# Side-chain substitutions in a minibinder against a DUF4303 protein

The site on this DUF4303 domain-containing protein from Comamonadaceae posed a problem of mixed chemistry. Aromatic side chains lay among charged residues and exposed backbone, so a binder had to cover nonpolar surface while accommodating groups that normally bond to water. All structures and binding outcomes described here came from computational prediction, and none was measured experimentally.

Target sequence: MKTVFLAQLSELNALVGRTVDAFFQDANYWHMFVALRCTDGQTIVFNTEDVSIAKYFEVFPIKVKVEPTEQRAWKSLVAPKTIRDVMPLFRDEWLEPSAPNPDLFGSAPHHVHHAGLGPAPASAVQQTTVLAGVELGFSSSDLMLIYASNNAPFNVEIAVSQAEVESALGGFNTPAT

Starting 67-residue binder: MRRLSRREIYAELAERAAERAEELFPDTPRRQFNIRFALPEDEDAYYVTVVVGGEPLHYAFPRRDLR

Predicted complex (target, then binder):
């Protein structure tokens, strides 16, 4: 098995030191991206990239870029927050051989694509690890999570409150202490 | 006629697959559907897998039905 980190780790580390004062989340359920407005006139944009690992294996790693701020319906933070830590969060994804399905498929051969917590099962024919979330730590000790939705993995969501962050972290492998 | 982008194809497939899965699991919120895709270039169909409570559902949609 070969773990593929489809991540921009150096670009994530470059976010440290930026001060965020607002966020924007696209309201389109199937096409969401997240943007963080910085005090320096730049915006951090989180989206996903379409990656075909194999014929039946599509994944959507998080992609980050910094660009000049555009006008949007920004939601202001209570106070500006300076990024001190950036932790990548990973999701294991795997492909299993097809099995009989009582729905529409009958006997048509294809593979089942899974994403889950923990290692792929021995029956997996392909597997990868995908950058599916980013945990931001701030000087105020707050956390913010930007993550790819599990139900529509090309969508990016944001968790701002600690309850939202704790709930969303349950969808990722526990980081080492 | 404008071709759908690959992202738009994923979105359309996700919506159609979720609608099919909801027929089987009407009380399950969509956020609990784990949806994944296969878009093979050499086939006339797109495939979607929806996993609900560990149960995989497989759907095929003709490429010609998605611009």
């Amino acid at each position: 098995m070969k773990t593929v980190f489809l991540a921009q780790l150096s670009e994530l580390n470059a976010l440290v030191g930026r001060t965020v004062d607002a966020f924007f989340q696209d309201a389109n359920y199937w096409h969401m991206f997240v943007a963080l407005r910085c005090t320096d006139g730049q915006t951090i944009v989180f989206n996903t990239e379409d990656v075909s690992i194999a014929k039946y294996f599509e994944v959507f790693p998080i992609k980050v870029k910094v660009e000049p701020t555009e006008q949007r319906a920004w939601k202001s933070l209570v106070a500006p927050k300076t990024i001190r830590d950036v932790m990548p969060l990973f999701r294991d994804e795997w492909l299993e051989p097809s099995a009989p399905n009582p729905d529409l498929f009958g006997s048509a051969p294809h593979h089942v694509h899974h994403a889950g917590l923990g290692p792929a099962p021995a029956s997996a024919v392909q597997q990868t690890t995908v950058l599916a979330g980013v945990e931001l730590g701030f000087s105020s000790s707050d956390l913010m999570l930007i993550y790819a939705s599990n139900n529509a993995p090309f969508n990016v969501e944001i968790a701002v409150s600690q309850a939202e962050v704790e709930s969303a972290l349950g969808g990722f492998n526990t980081p080492a202490t | 006629m404008r071709r759908l982008s690959r992202r738009e194809i994923y979105a359309e497939l996700a919506e159609r697959a979720a609608e099919r899965a909801e027929e089987l699991f009407p009380d399950t919120p969509r956020r609990q559907f784990n949806i994944r895709f296969a878009l093979p270039e050499d086939e006339d169909a797109y495939y979607v897998t929806v996993v609900v409570g560990g149960e995989p559902l497989h759907y095929a949609f003709p490429r010609r039905d998605l611009r």

Initially, the binder's first helix lay against target Trp30, Phe60 and Phe154. Its first strand ran past target Asn151, the following loop met target Lys55 and Tyr56, and its other strands reached target Val112.

## 1. Arg7Ile

Replacing binder Arg7 with isoleucine in the first helix left predicted affinity about the same. The arginine had formed a salt bridge with target Asp50 and hydrogen bonds to Thr48 and the Phe154 backbone. Isoleucine instead rested against target Met32 and Phe154, and this nonpolar contact may have offset the lost bonds. The starting design remained the current lead.

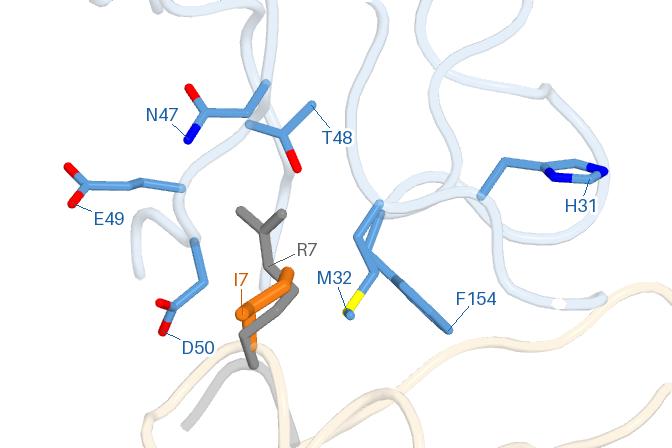
Arg7Ile, with the old side chain in gray, the new one in orange, and target residues including Met32, Thr48, Asp50 and Phe154 in blue. Dashes in these pictures mark polar contacts in a single prediction; a bond that most other predictions lack is treated as absent in the text.

## 2. Tyr10Ile and Ala11Glu

With Tyr10Ile and Ala11Glu in the first helix, predicted affinity rose, and this candidate became the current lead. Binder Ile10 kept the tyrosine's contacts with target Phe60 and Phe154 but exchanged acidic Asp50 and Glu58 for Met32. Binder Glu11 gave up alanine's packing against target Trp30 and Phe154 and hydrogen-bonded to Asn28. A better nonpolar match, the new bond, or both could have been responsible.

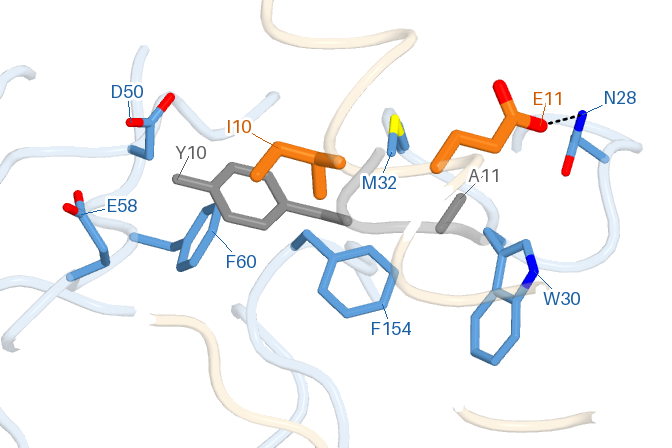
Tyr10Ile and Ala11Glu with target Asn28, Trp30, Met32, Phe60 and Phe154.

## 3. Pro40Trp

The loop substitution Pro40Trp lowered predicted affinity and was not kept. Proline had sat against target Lys55 and Tyr56, whereas tryptophan touched Ser52 and Lys55. Binder Asp42 also lost its salt bridge to target Lys55, and binder Glu43 its packing against target Tyr56, suggesting that the compact, rigid proline had helped position the loop.

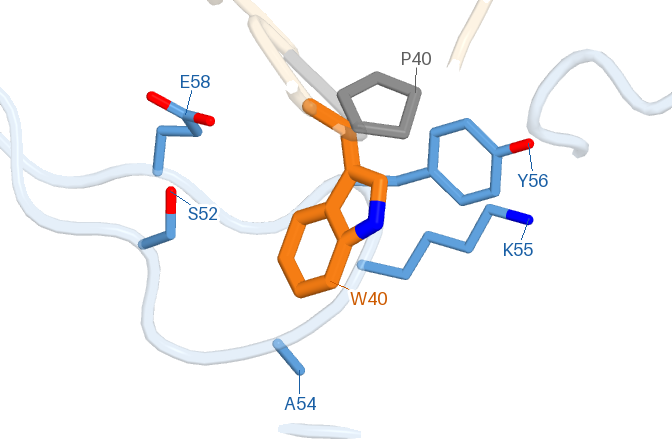
Pro40Trp beside target Ser52, Lys55 and Tyr56.

## 4. Leu39Phe

Predicted affinity rose when Leu39Phe was made in the same loop. Leucine had contacted target Glu58; phenylalanine retained that contact, reached target Asp50, and formed a hydrogen bond from its own backbone to Glu58. The broad ring probably covered more surface and may have seated the main chain more favorably. This candidate became the current lead.

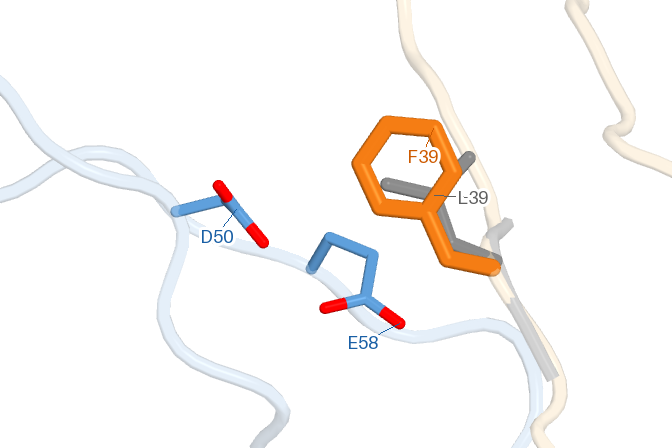
Leu39Phe with target Asp50 and Glu58.

## 5. Phe37Trp and Asp42Glu

This candidate combined Phe37Trp in the first strand with Asp42Glu in the loop, and predicted affinity fell sharply. Tryptophan still met target Phe60 and Phe154 and added Pro153, but binder Arg7 and Ile10 lost contact with target Met32. Binder Glu42 failed to keep aspartate's salt bridge to target Lys55. Crowding by the larger ring and a misplaced charge were both plausible causes, and neither substitution was retained.

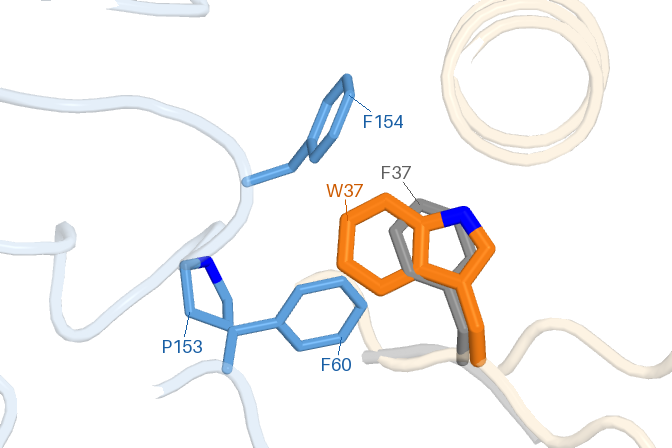
Phe37Trp among target Phe60, Pro153 and Phe154.

## 6. Ile10Tyr, Arg31Lys and Val51Ile

Together, Ile10Tyr in the helix, Arg31Lys in a loop and Val51Ile in the second strand reduced predicted affinity. Tyrosine preserved isoleucine's nonpolar contacts and added hydrogen bonds to target Asp50. Binder Lys31 kept the backbone bond to target Asn151, and binder Ile51 met target Val112 more fully. Elsewhere, packing was lost between binder Arg6 and target Asp50, and between binder Tyr47 and target Ala108. The new bonds may not have repaid the cost of stripping water from a carboxylate. The current lead stood.

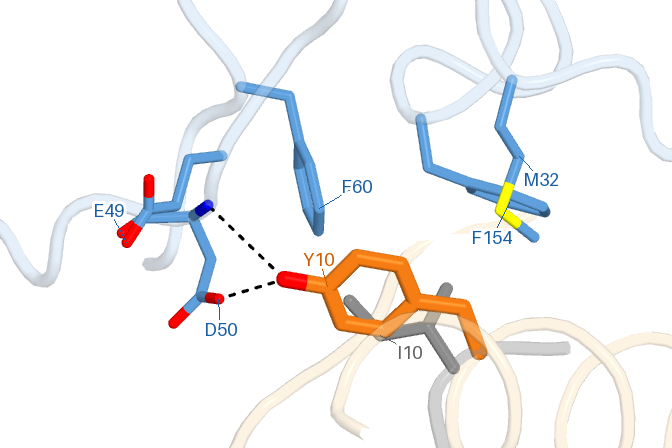
Ile10Tyr with target Met32, Asp50, Phe60 and Phe154.

## 7. Ala14Ile and Gln32Glu

A large fall in predicted affinity followed Ala14Ile in the helix and Gln32Glu in the loop before the first strand. Isoleucine touched target Trp30 and Phe154, as alanine had, while binder Ile10 and Glu11 lost contact with target Met32. The extra bulk may have displaced the helix, although binder Glu32 also lost glutamine's marginal contact with target Asn151. Both substitutions were discarded.

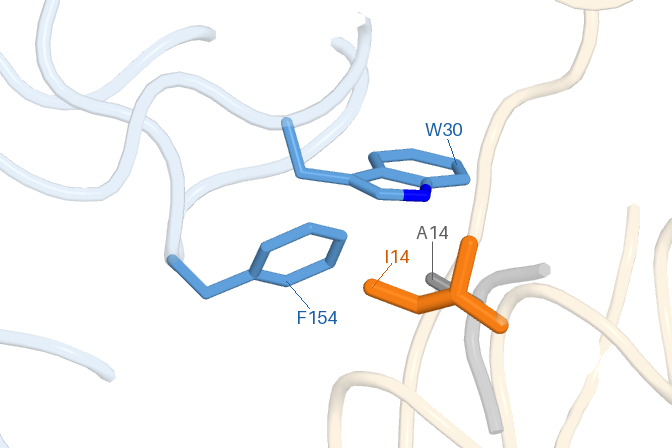
Ala14Ile beside target Trp30 and Phe154.

## 8. Phe39Tyr and Asp42Asn

The loop substitutions Phe39Tyr and Asp42Asn sent predicted affinity steeply down and were dropped. Tyrosine stayed against target Glu58 but lost the backbone hydrogen bond and the contact with target Asp50. Neutral asparagine could not replace the salt bridge to target Lys55. The effects of the added hydroxyl and the missing charge could not be separated.

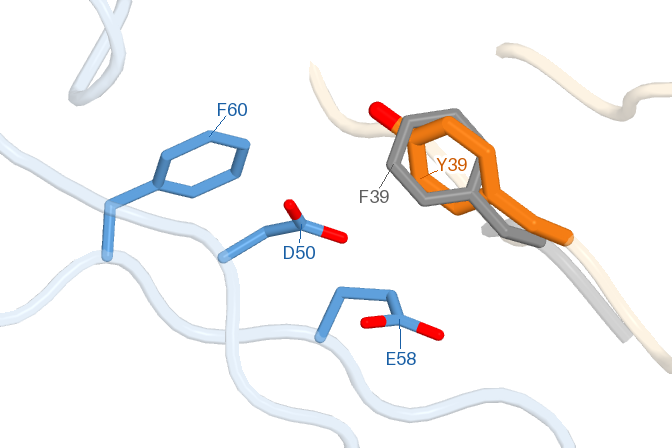
Phe39Tyr with target Asp50, Glu58 and Phe60.

## 9. Ile35Val and Tyr47Leu

When Ile35Val and Tyr47Leu were introduced into the first and second strands, predicted affinity fell. Valine maintained the main-chain hydrogen bond with target Asn151 and contact with Phe154, but no longer reached Trp30. Leucine kept target Tyr56 while losing Ala108 and Pro109. Both smaller side chains apparently covered less of the target, and the current lead was unchanged.

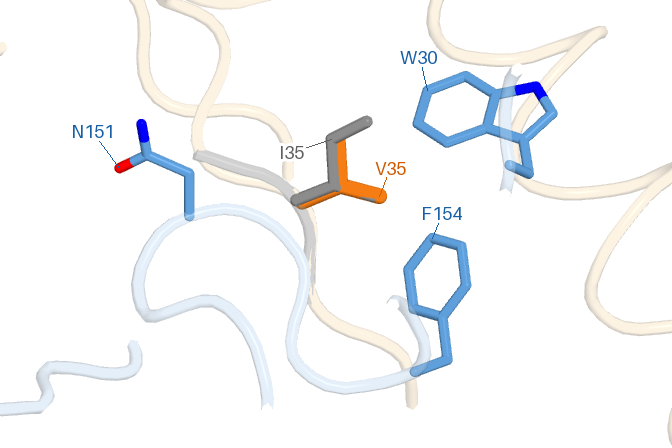
Ile35Val near target Trp30, Asn151 and Phe154.

## 10. Glu15Asn, Phe33Trp and Tyr59Phe

Predicted affinity declined with Glu15Asn in the helix, Phe33Trp in a loop and Tyr59Phe in the third strand. Before and after, binder position 15 hydrogen-bonded to target Trp30, position 33 only grazed target Asn151, and position 59 had no persistent target partner. Binder Glu11 lost target Met32 while binder Arg30 gained target Trp30, but the contacts offered no clear explanation. The candidate was set aside.

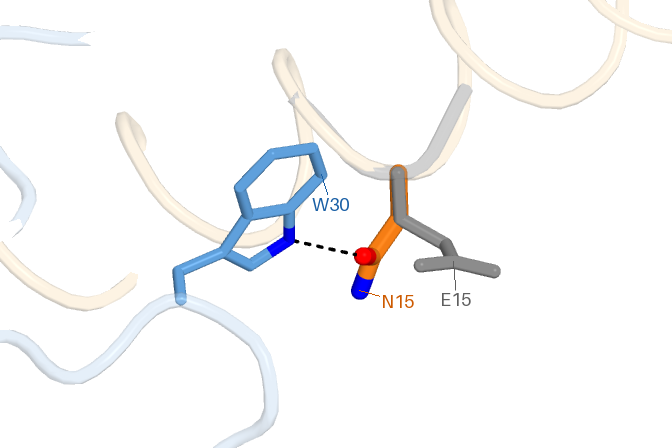
Glu15Asn next to target Trp30.

## 11. Arg31Lys

On its own, Arg31Lys made little difference to predicted affinity and was not adopted. This loop residue bonded to target Asn151 through its backbone, which either side chain allowed. The fall in candidate 6 therefore more likely involved the other substitutions made there.

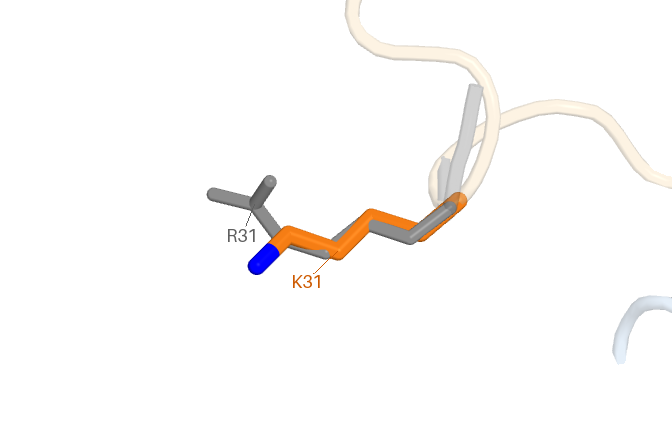
Arg31Lys, with no target residue near enough to be drawn.

## 12. Ala38Lys

Predicted affinity held roughly level after Ala38Lys in the first strand. Lysine retained alanine's contact with target Tyr56, extended to Pro109 and hydrogen-bonded to the His111 backbone. The cost of ordering and desolvating a flexible, charged side chain may have cancelled these gains. The current lead kept its alanine.

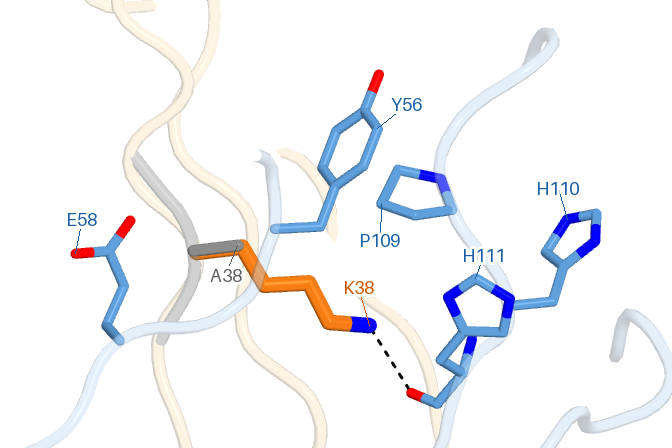
Ala38Lys with target Tyr56, Pro109, His110 and His111.

## 13. Gln32Asp, Asn34Lys and Phe39Leu

Combining Gln32Asp, Asn34Lys and Phe39Leu, in and around the first strand, lowered predicted affinity. Binder position 32 still only brushed target Asn151, while Lys34 made firmer contact with it than asparagine had. Binder Leu39 lost the contact with target Asp50 and the backbone bond to Glu58. Because it reversed candidate 4, Phe39Leu was a likely contributor, though not isolated here. None was carried forward.

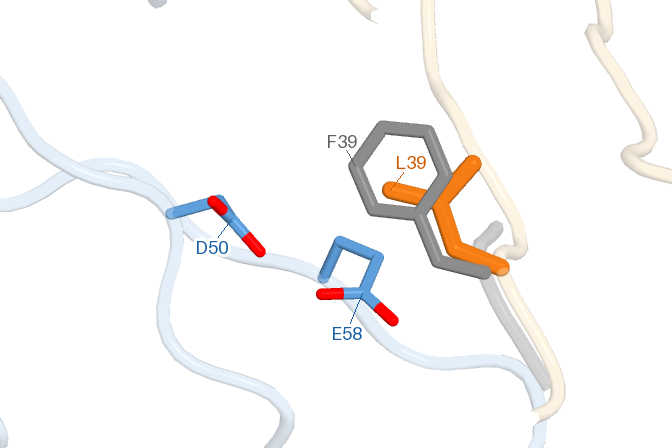
Phe39Leu beside target Asp50 and Glu58.

## 14. Asn34Ile, Ala38Lys and Val51Ile

The strand substitutions Asn34Ile, Ala38Lys and Val51Ile raised predicted affinity, and all entered the current lead. Binder Ile34 and Ile51 turned glancing contacts into packing against target Asn151 and Val112, respectively. Binder Lys38 lay along target Tyr56 and Pro109 and bonded to the Pro109 and His111 backbones. Since Ala38Lys alone had been neutral, the gain probably required at least one isoleucine, a residue well suited to strands, perhaps acting with the lysine.

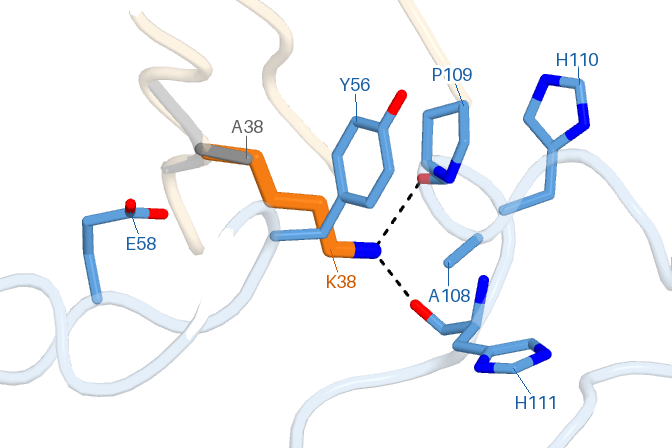
Ala38Lys among target Tyr56, Ala108, Pro109 and His111.

## 15. Ile10Arg, Glu11Ala and Ile34Ser

With Ile10Arg and Glu11Ala in the helix and Ile34Ser in the first strand, predicted affinity fell substantially. Arginine gained a salt bridge to target Asp50 but lost Met32, and alanine gave up the hydrogen bond to target Asn28. Serine kept contact with target Asn151 and added a hydrogen bond. Placing a charge against target Phe60 and Phe154 may have been costly, but no single cause was established. The current lead was retained.

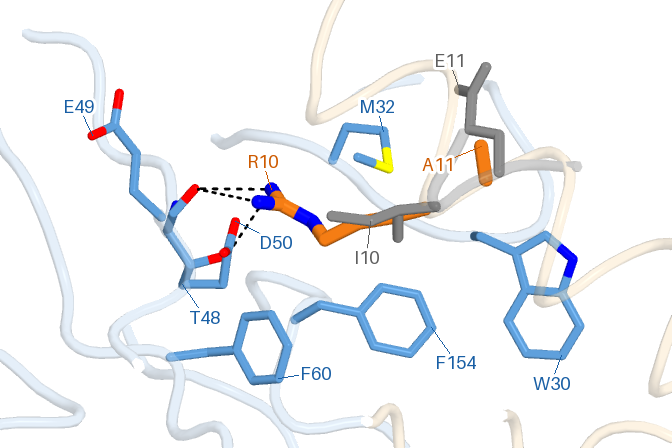
Ile10Arg and Glu11Ala with target Trp30, Met32, Asp50, Phe60 and Phe154.

## The resulting design and the target's preferences

Candidate 14 was the best overall, with a confidently modelled interface and predicted binding far better than that of the start. It carried Tyr10Ile, Ala11Glu, Asn34Ile, Ala38Lys, Leu39Phe and Val51Ile.

Final binder sequence: MRRLSRREIIEELAERAAERAEELFPDTPRRQFIIRFKFPEDEDAYYVTVIVGGEPLHYAFPRRDLR

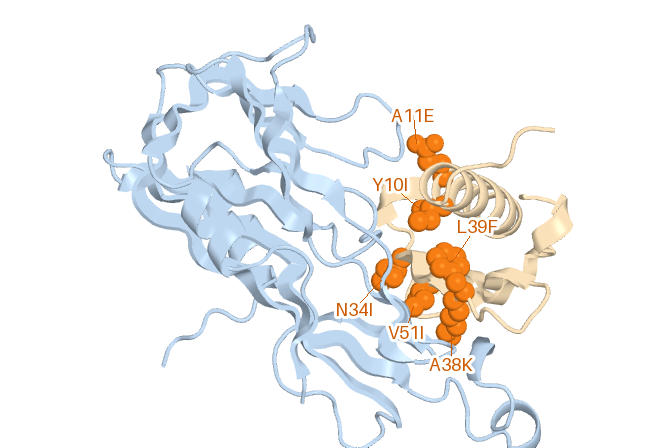
The final complex, with the target in pale blue, the binder in pale orange, and side chains that differ from the start as orange spheres.

The predictions favored closely fitted nonpolar side chains over target Trp30, Met32, Phe60 and Phe154, supplied by binder Ile10, Ala14, Ile35 and Phe37, with Glu11 and Glu15 hydrogen-bonding alongside. In the binder loop, they favored Phe39 against target Asp50 and Glu58, and Pro40 against target Lys55 and Tyr56. Single substitutions supported these two loop choices, whereas the other preferences were inferred from combinations. Those included binder Asp42, since predicted affinity fell whenever its salt bridge to target Lys55 disappeared, and strand coverage by binder Ile34, Lys38, Tyr47 and Ile51.

The predictions disfavored candidates with extra bulk at binder positions 14, 37 or 40, smaller residues at 35 and 47, or polar-tipped side chains at 10 or 39. Additional hydrogen bonds or salt bridges did not reliably help, and the favored designs combined them with well-matched packing on the target's aromatic surface.